# Side-chain replacements in a nanobody against a DUF4402 protein

The target was a DUF4402 domain-containing protein. Its binding site spanned several strands, their neighbouring loops and a short stretch of helix.

Target sequence: MTPYLRTICLLLWLAACGGSGGGGGGIDPRLTRLDIYEAQKLRVLGDPGAGVMGMDMTADDSVPTTGALSLAGFATLRIEIGTDPLVLFGDADLQIDFDTSAAQGAVTNVFGARAGADIADYGGVIDLQSTAVGQDMPLTYAGELSGAGQTLGFAGVMTGVLLGNPVSAFAGGDLEAQVDHDGTIRDGTVVIALEAVSP

Starting nanobody: EVQLVESGGGLVQAGGFLRLSCELRGSYYFIPPVAWFRQAPGKEREFVAGMRRSTYYAEFVKGRFTISRDNAKSTVYLQMSSLKPEDTAIYFCARSDRSGDVRLEENLDYWGRGTQVTVSS

A model of the two together, with the target as the first chain:
Amino acid sequence: MTPYLRTICLLLWLAACGGSGGGGGGIDPRLTRLDIYEAQKLRVLGDPGAGVMGMDMTADDSVPTTGALSLAGFATLRIEIGTDPLVLFGDADLQIDFDTSAAQGAVTNVFGARAGADIADYGGVIDLQSTAVGQDMPLTYAGELSGAGQTLGFAGVMTGVLLGNPVSAFAGGDLEAQVDHDGTIRDGTVVIALEAVSP
Amino acid sequence: EVQLVESGGGLVQAGGFLRLSCELRGSYYFIPPVAWFRQAPGKEREFVAGMRRSTYYAEFVKGRFTISRDNAKSTVYLQMSSLKPEDTAIYFCARSDRSGDVRLEENLDYWGRGTQVTVSS
Repeated sequence: MTPYLRTICLLLWLAACGGSGGGGGGIDPRLTRLDIYEAQKLRVLGDPGAGVMGMDMTADDSVPTTGALSLAGFATLRIEIGTDPLVLFGDADLQIDFDTSAAQGAVTNVFGARAGADIADYGGVIDLQSTAVGQDMPLTYAGELSGAGQTLGFAGVMTGVLLGNPVSAFAGGDLEAQVDHDGTIRDGTVVIALEAVSP
Repeated sequence: EVQLVESGGGLVQAGGFLRLSCELRGSYYFIPPVAWFRQAPGKEREFVAGMRRSTYYAEFVKGRFTISRDNAKSTVYLQMSSLKPEDTAIYFCARSDRSGDVRLEENLDYWGRGTQVTVSS
């Protein structure tokens, strides 16, 4: 099985559909993480090209005004480097406090590769914050990742939406991110998909 | 299901104008980048105009075409003026769900069926 190729194609990583021959050797545990992320992506965001619906947005009058929600899932980070993007994946979490209208979280345990390259781990953290919790919930992101001999600086505001009635998920995205790649600003994509964590 | 539906094509005389529309059907959580491409008979499909944070135009446009969008109607427009016979082509609307240069076909994830524009001399 080549879940590496399948998962990359499903996450809109065009070059990965051609495959780099990643079917050698033993199973990389990060491929198991990609399968989990892909399943979560399909539950939260769906697959619009295949006619598979994601979760409904939370109705404005269904957004809690008290309490808290813990969410966990994944992030996809794409950095445009010529025609050969760098695509990264990581764990993501968000804690929402509806009493204070605040949220905070992080993207961690990042890994990925350019097409045809070996998967590398990236150290560092991207911090997530909001002070405007609601149906439309912008999420500030900032942090620095390093790996495979390069440094990636992220800073911006993503569009965020609460999902489910009652609230049970979150989706965030910045399709026009600007990433500081070793001092060069490159276009990028930041997407997160999260689901409520059971108590 | 994602569907892009172009309209507004037709027959027009040289020097005339047309406005093409593209309805972005299907849900999206984030406002997508968009582009117009065209394909004349026997030629490869080529970039015409695109919209991300900024607008982008092919050199052959020379200020004759304007891309715009109305997010409330989920509709993208291509206003074409000073039309020439060489503008005769099928015009396609396309959208991306990610970053990337919208002038490159491989960065566009969904395509419409196209609308015919014919410019008579």

All structures and binding changes were computed, and none was checked by experiment. Numbering runs sequentially along each chain, not by an antibody scheme, and residues belong to the nanobody unless marked as the target's.

Initially, Tyr29 and Phe30 in the first binding loop, CDR1, lay against target Leu45, Leu163 and Leu175. CDR2 met target Glu176 and Asp187, while CDR3 reached target Gly49, Arg78, Glu80 and Thr189.

## Round 1: Ser27Thr

The predicted consequence of Ser27Thr was greatly weakened binding. Ser27 in CDR1 had only grazed target Met53, yet the variant could not be placed reliably. So marginal a contact did not explain the loss.

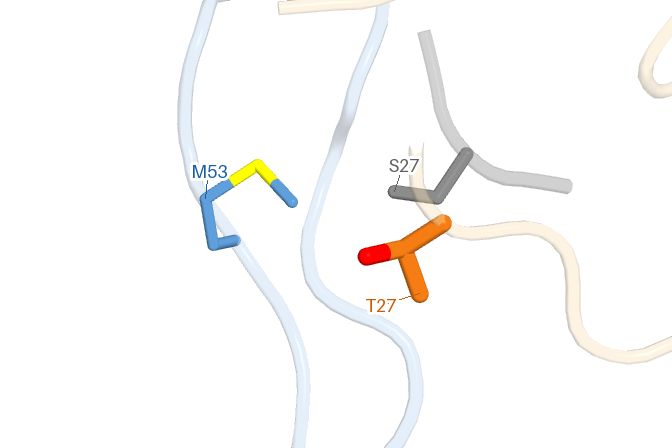
Ser27Thr beside target Met53, with the old side chain gray, the new one orange and target residues blue. Each close-up shows one of several predicted models, with close polar atoms joined by dashes; the text goes by what most predictions agree on, which may be fewer bonds.

## Round 2: Ile31Lys

In silico, Ile31Lys lowered affinity. This CDR1 position traded a faint contact with target Leu175 for others with target Thr159 and Glu176, forming no salt bridge. Arg52 and Tyr110 lost hydrogen bonds to the target backbone, a possible cause.

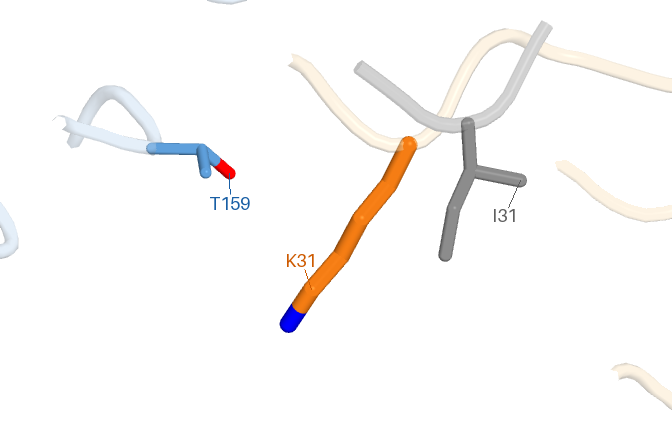
Ile31Lys beside target Thr159.

## Round 3: Tyr29Glu + Asp109Asn

Given Tyr29Glu + Asp109Asn, the variant was expected to fall far short of the working design. No dependable pose emerged. Tyr29 had hydrogen-bonded to the backbone of target Val44 and Met55 amid hydrophobic side chains, probably a poor setting for a carboxylate. Asp109 in CDR3 had lacked steady contacts, but its effect was not isolated.

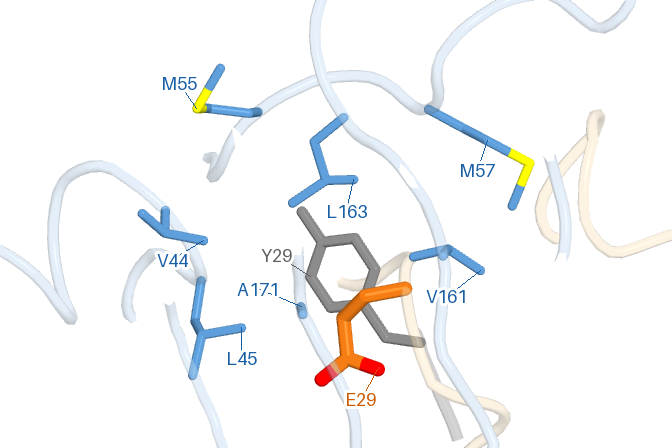
Tyr29Glu among target Val44, Leu45, Met55, Met57 and Leu163.

## Round 4: Ile31Thr + Arg103Glu

Ile31Thr + Arg103Glu resulted in weaker predicted binding. Thr31 only brushed the target, and CDR3 position 103 made no lasting contact before or after. The cost may have been indirect, as hydrogen bonds from Ser99 to target Glu80 and Tyr110 to target Gly49 disappeared.

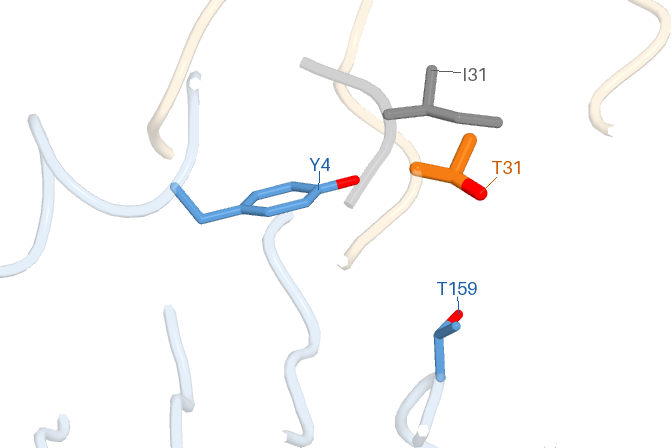
Ile31Thr near target Tyr4 and Thr159.

## Round 5: Arg52Lys + Arg98Ser

In the model, Arg52Lys + Arg98Ser raised affinity, and both replacements entered the working design. Lys52 in CDR2 kept the salt bridge to target Asp187, though not the hydrogen bond to target Leu175. Arg98 in CDR3 had pressed against target Arg78, so a small, neutral serine plausibly relieved charge repulsion. Neither replacement was tested alone.

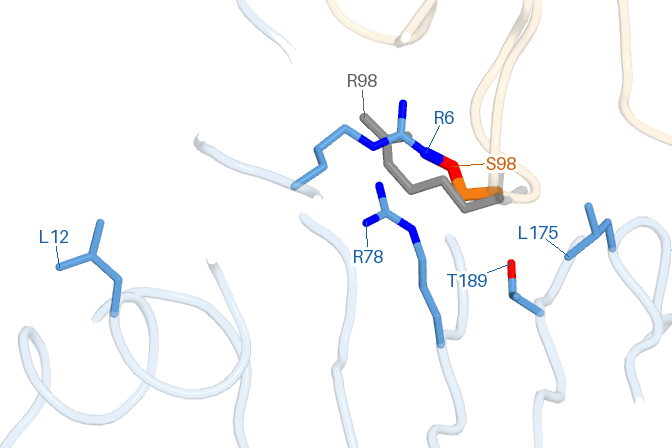
Arg98Ser near target Arg6, Arg78, Leu175 and Thr189.

## Round 6: Arg103Asp

With Arg103Asp, the variant was expected to bind far less well than the working design. Its placement became uncertain, although Arg103 had held no steady contact. The interface offered no explanation.

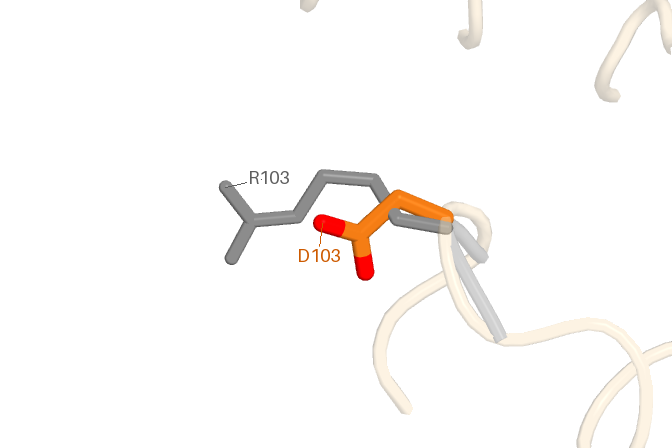
Arg103Asp laid onto the earlier pose, with no target residue near enough to draw.

## Round 7: Tyr29Leu + Ser99Lys

The computed consequence of Tyr29Leu + Ser99Lys was much weaker binding, with no reliable pose. Leucine lacked the hydroxyl that had reached the target backbone. Ser99 in CDR3 had hydrogen-bonded to target Glu80, Gly188 and Thr189, in a niche probably too tight for lysine. Either change could have been responsible.

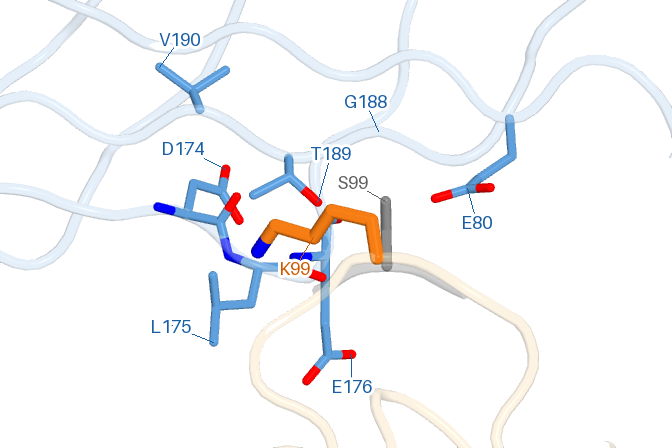
Ser99Lys laid onto the earlier pose, near target Glu80, Gly188 and Thr189.

## Round 8: Phe30Thr + Asn107Lys

In silico, Phe30Thr + Asn107Lys sharply lowered affinity. Phe30 had covered target Ala171, Gly172, Gly173, Leu175 and Val191, whereas threonine merely grazed target Thr159. Lys107 in CDR3 brought positive charge near target Arg78, and Tyr29 lost its hydrogen bonds. Lost packing and repulsion may both have contributed.

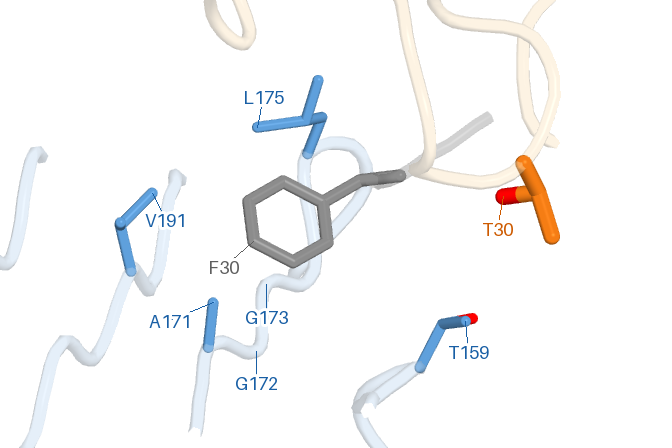
Phe30Thr facing target Ala171, Gly172, Gly173 and Leu175.

## Round 9: Gly100Ala

Given Gly100Ala, the variant was expected to surpass the working design, and the replacement was kept. Both residues made the same backbone hydrogen bond to target Glu80, so no new contact explained the gain. Alanine, being less flexible than glycine, may have steadied CDR3.

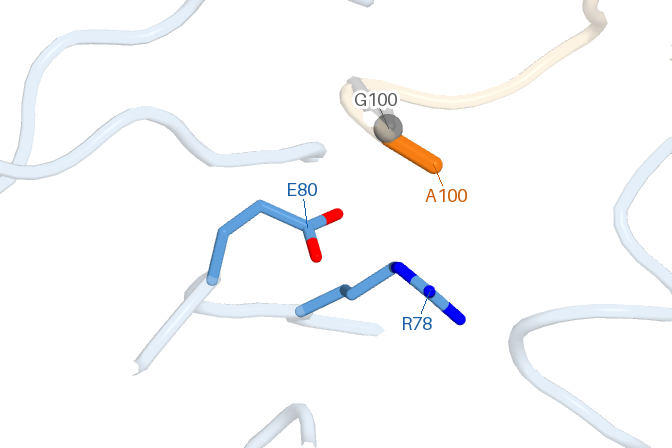
Gly100Ala beside target Arg78 and Glu80.

## Round 10: Ile31Lys

Retried on the updated working design, Ile31Lys roughly preserved predicted binding. Lysine only skimmed target Leu175 and Glu176, again without a salt bridge, while Arg53 gained contact with target Gln178. The replacement was not adopted in this round.

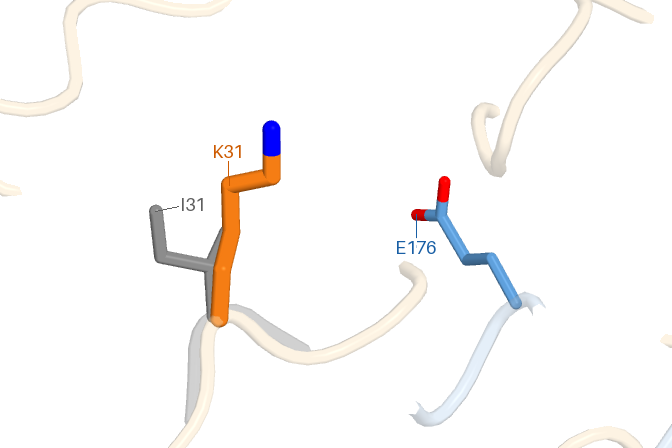
Ile31Lys beside target Glu176.

## Round 11: Tyr110Ile

In silico, Tyr110Ile left affinity about the same, and the working design stood. The CDR3 tyrosine had touched target Pro3 and hydrogen-bonded to target Gly49. In a shifted pose, isoleucine rested on target Pro48 and Gly49 and Tyr29 packed more extensively, perhaps offsetting the lost bond.

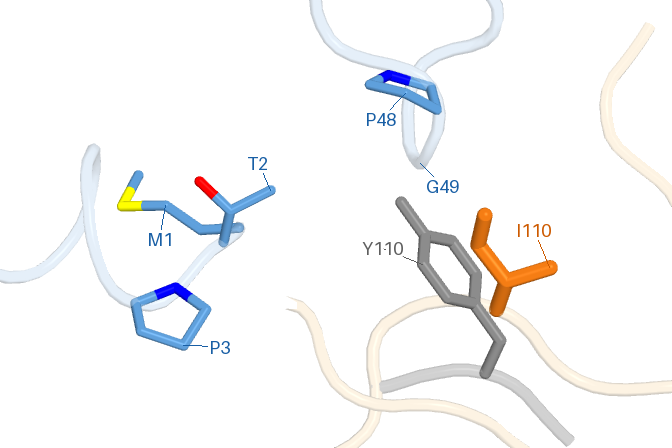
Tyr110Ile near target Pro3, Pro48 and Gly49.

## Round 12: Asp97Trp + Ala100Asp

Given Asp97Trp + Ala100Asp, the variant was expected to trail the working design by a wide margin. No convincing complex formed. Asp97 in CDR3 had lain against target Pro3 and Tyr4, where tryptophan may have been too bulky, and Asp100 may have repelled target Glu80.

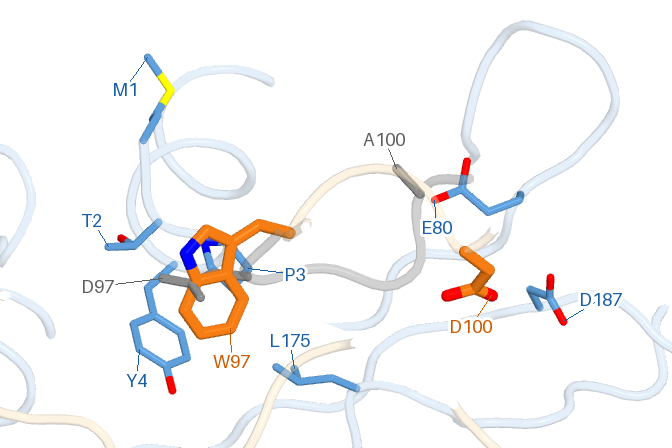
Asp97Trp + Ala100Asp near target Pro3, Tyr4 and Glu80.

## Round 13: Tyr29Gly + Ser98Tyr

Tyr29Gly + Ser98Tyr led to far weaker modelled binding. Glycine gave up the packing and hydrogen bonds of Tyr29, and Tyr28 partly filled in as the pose shifted. Tyr98 gained contacts with target Arg6, Arg78 and Glu80, but Ser99 lost hold of that glutamate. The new contacts apparently could not replace the old.

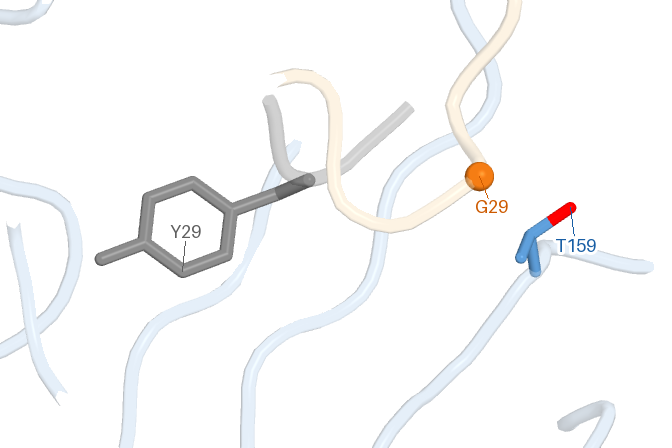
Tyr29Gly near target Thr159, with the old binder laid onto the new pose.

## Round 14: Phe30Ser + Arg53Ser

By computation, Phe30Ser + Arg53Ser greatly lowered affinity and left the pose unresolved. A small, polar serine presumably could not cover the surface beneath Phe30. Arg53 in CDR2 had hydrogen-bonded to target Glu176, so its replacement may also have mattered.

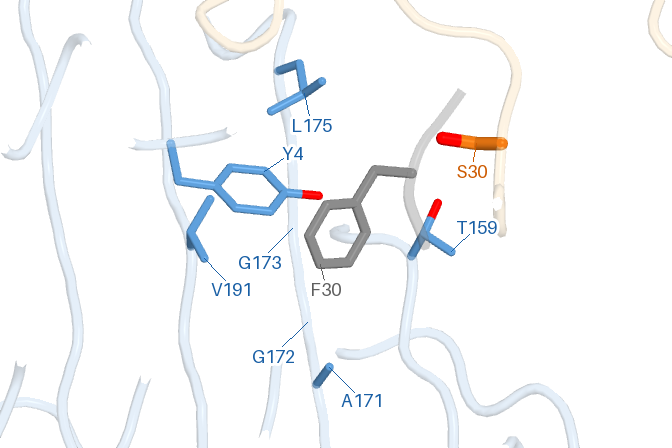
Phe30Ser laid onto the earlier pose, facing target Ala171, Gly172, Gly173 and Val191.

## Round 15: Phe30Tyr + Ser99Thr

With Phe30Tyr + Ser99Thr, expected binding fell far below that of the working design, and no trustworthy pose remained. One replacement added a hydroxyl at the largely nonpolar patch around target Gly172, the other a methyl beside target Thr189. At least one site seemed intolerant of even a small addition.

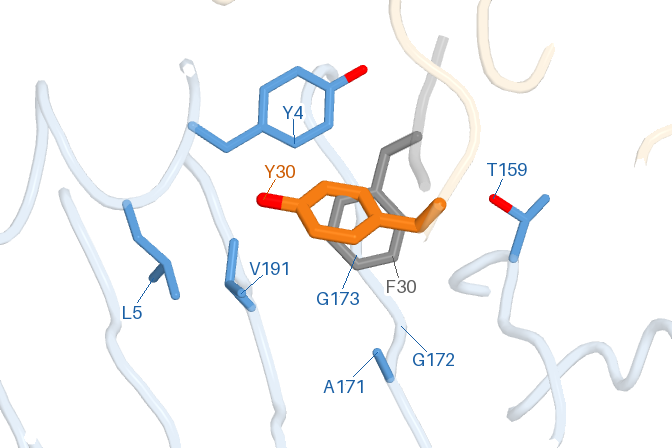
Phe30Tyr near target Tyr4, Ala171, Gly172 and Val191.

## Round 16: Ile31Lys + Tyr110Ile

The predicted consequence of Ile31Lys + Tyr110Ile was strengthened binding, and both were carried forward. Lys31 now formed a salt bridge with target Glu176, while Ile110 lay against target Pro48 and Gly49. Each had been neutral alone on this working design, suggesting that Ile110 let the nanobody settle where lysine could reach its partner.

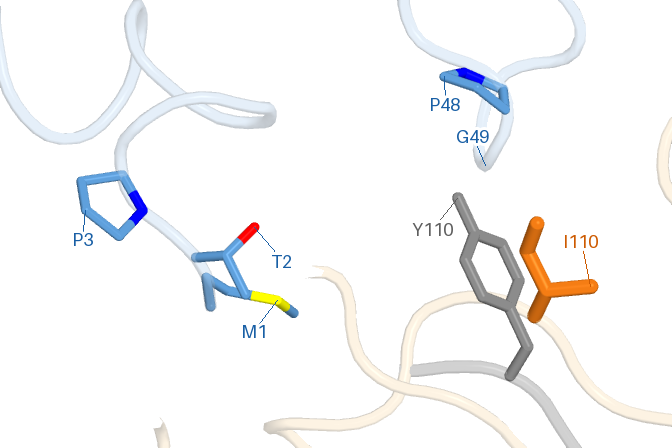
Tyr110Ile beside target Pro3, Pro48 and Gly49.

## Round 17: Pro33Phe + Asp97Asn

In silico, Pro33Phe + Asp97Asn lowered affinity. Phe33 in CDR1 kept proline's contact with target Leu175 and added target Glu176. However, position 97 no longer packed against target Tyr4, nor Ser99 against target Thr189, and these losses may have outweighed the gain.

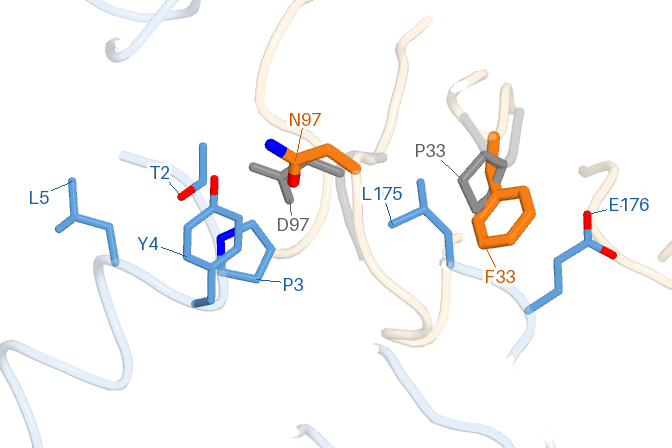
Pro33Phe + Asp97Asn near target Tyr4, Leu175 and Glu176.

## Round 18: Phe30Leu + Asp109Glu

Given Phe30Leu + Asp109Glu, the variant was expected to fall short of the working design. Of the ring's partners, leucine retained only target Gly172, and position 109 lost a faint contact with target Gly49. The pose shifted and Tyr29 lost its hydrogen bonds. Hydrophobicity alone seemed insufficient at position 30, although the two effects were not separated.

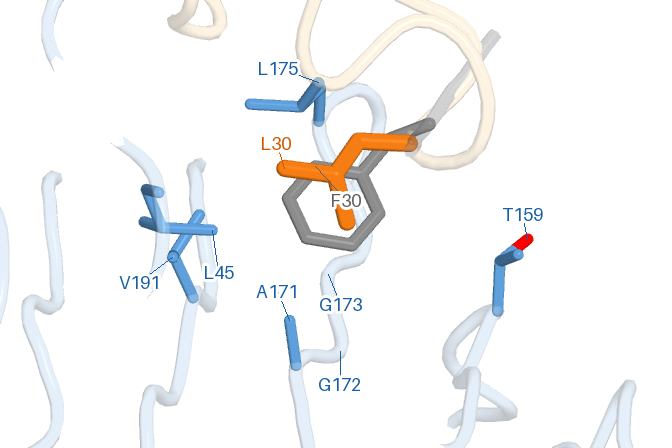
Phe30Leu facing target Ala171, Gly172, Gly173 and Leu175.

## Ile31Lys + Arg52Lys + Arg98Ser + Gly100Ala + Tyr110Ile

The best design, reached in round 16, carried these five replacements and was predicted to bind far better than the starting nanobody.

Final sequence: EVQLVESGGGLVQAGGFLRLSCELRGSYYFKPPVAWFRQAPGKEREFVAGMKRSTYYAEFVKGRFTISRDNAKSTVYLQMSSLKPEDTAIYFCARSDSSADVRLEENLDIWGRGTQVTVSS

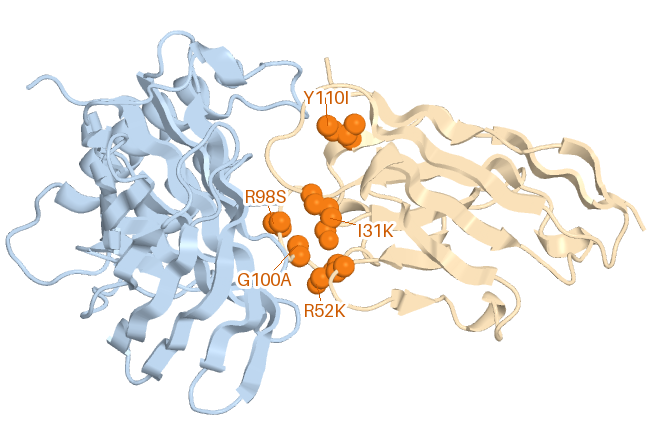
The final complex, with the target pale blue, the nanobody pale orange and the replaced side chains as orange spheres.

The predictions favored two aromatic anchors in CDR1: Tyr29, bonding to the backbone of target Val44 and Met55, and Phe30, covering target Ala171 to Gly173. In CDR3 they favored a small hydrogen-bonding serine at position 99, between target Glu80 and Thr189, flanked by Ser98 and Ala100. Lysines at positions 31 and 52 complemented target Glu176 and Asp187, although Lys31 helped only alongside the nonpolar Ile110.

They disfavored positive charge near target Arg78, and every variant that altered Tyr29, Phe30, Asp97 or Ser99 fared worse, though all this evidence came from paired replacements. Ser27Thr and Arg103Asp were each very costly alone, so a position with little target contact was not necessarily safe to change.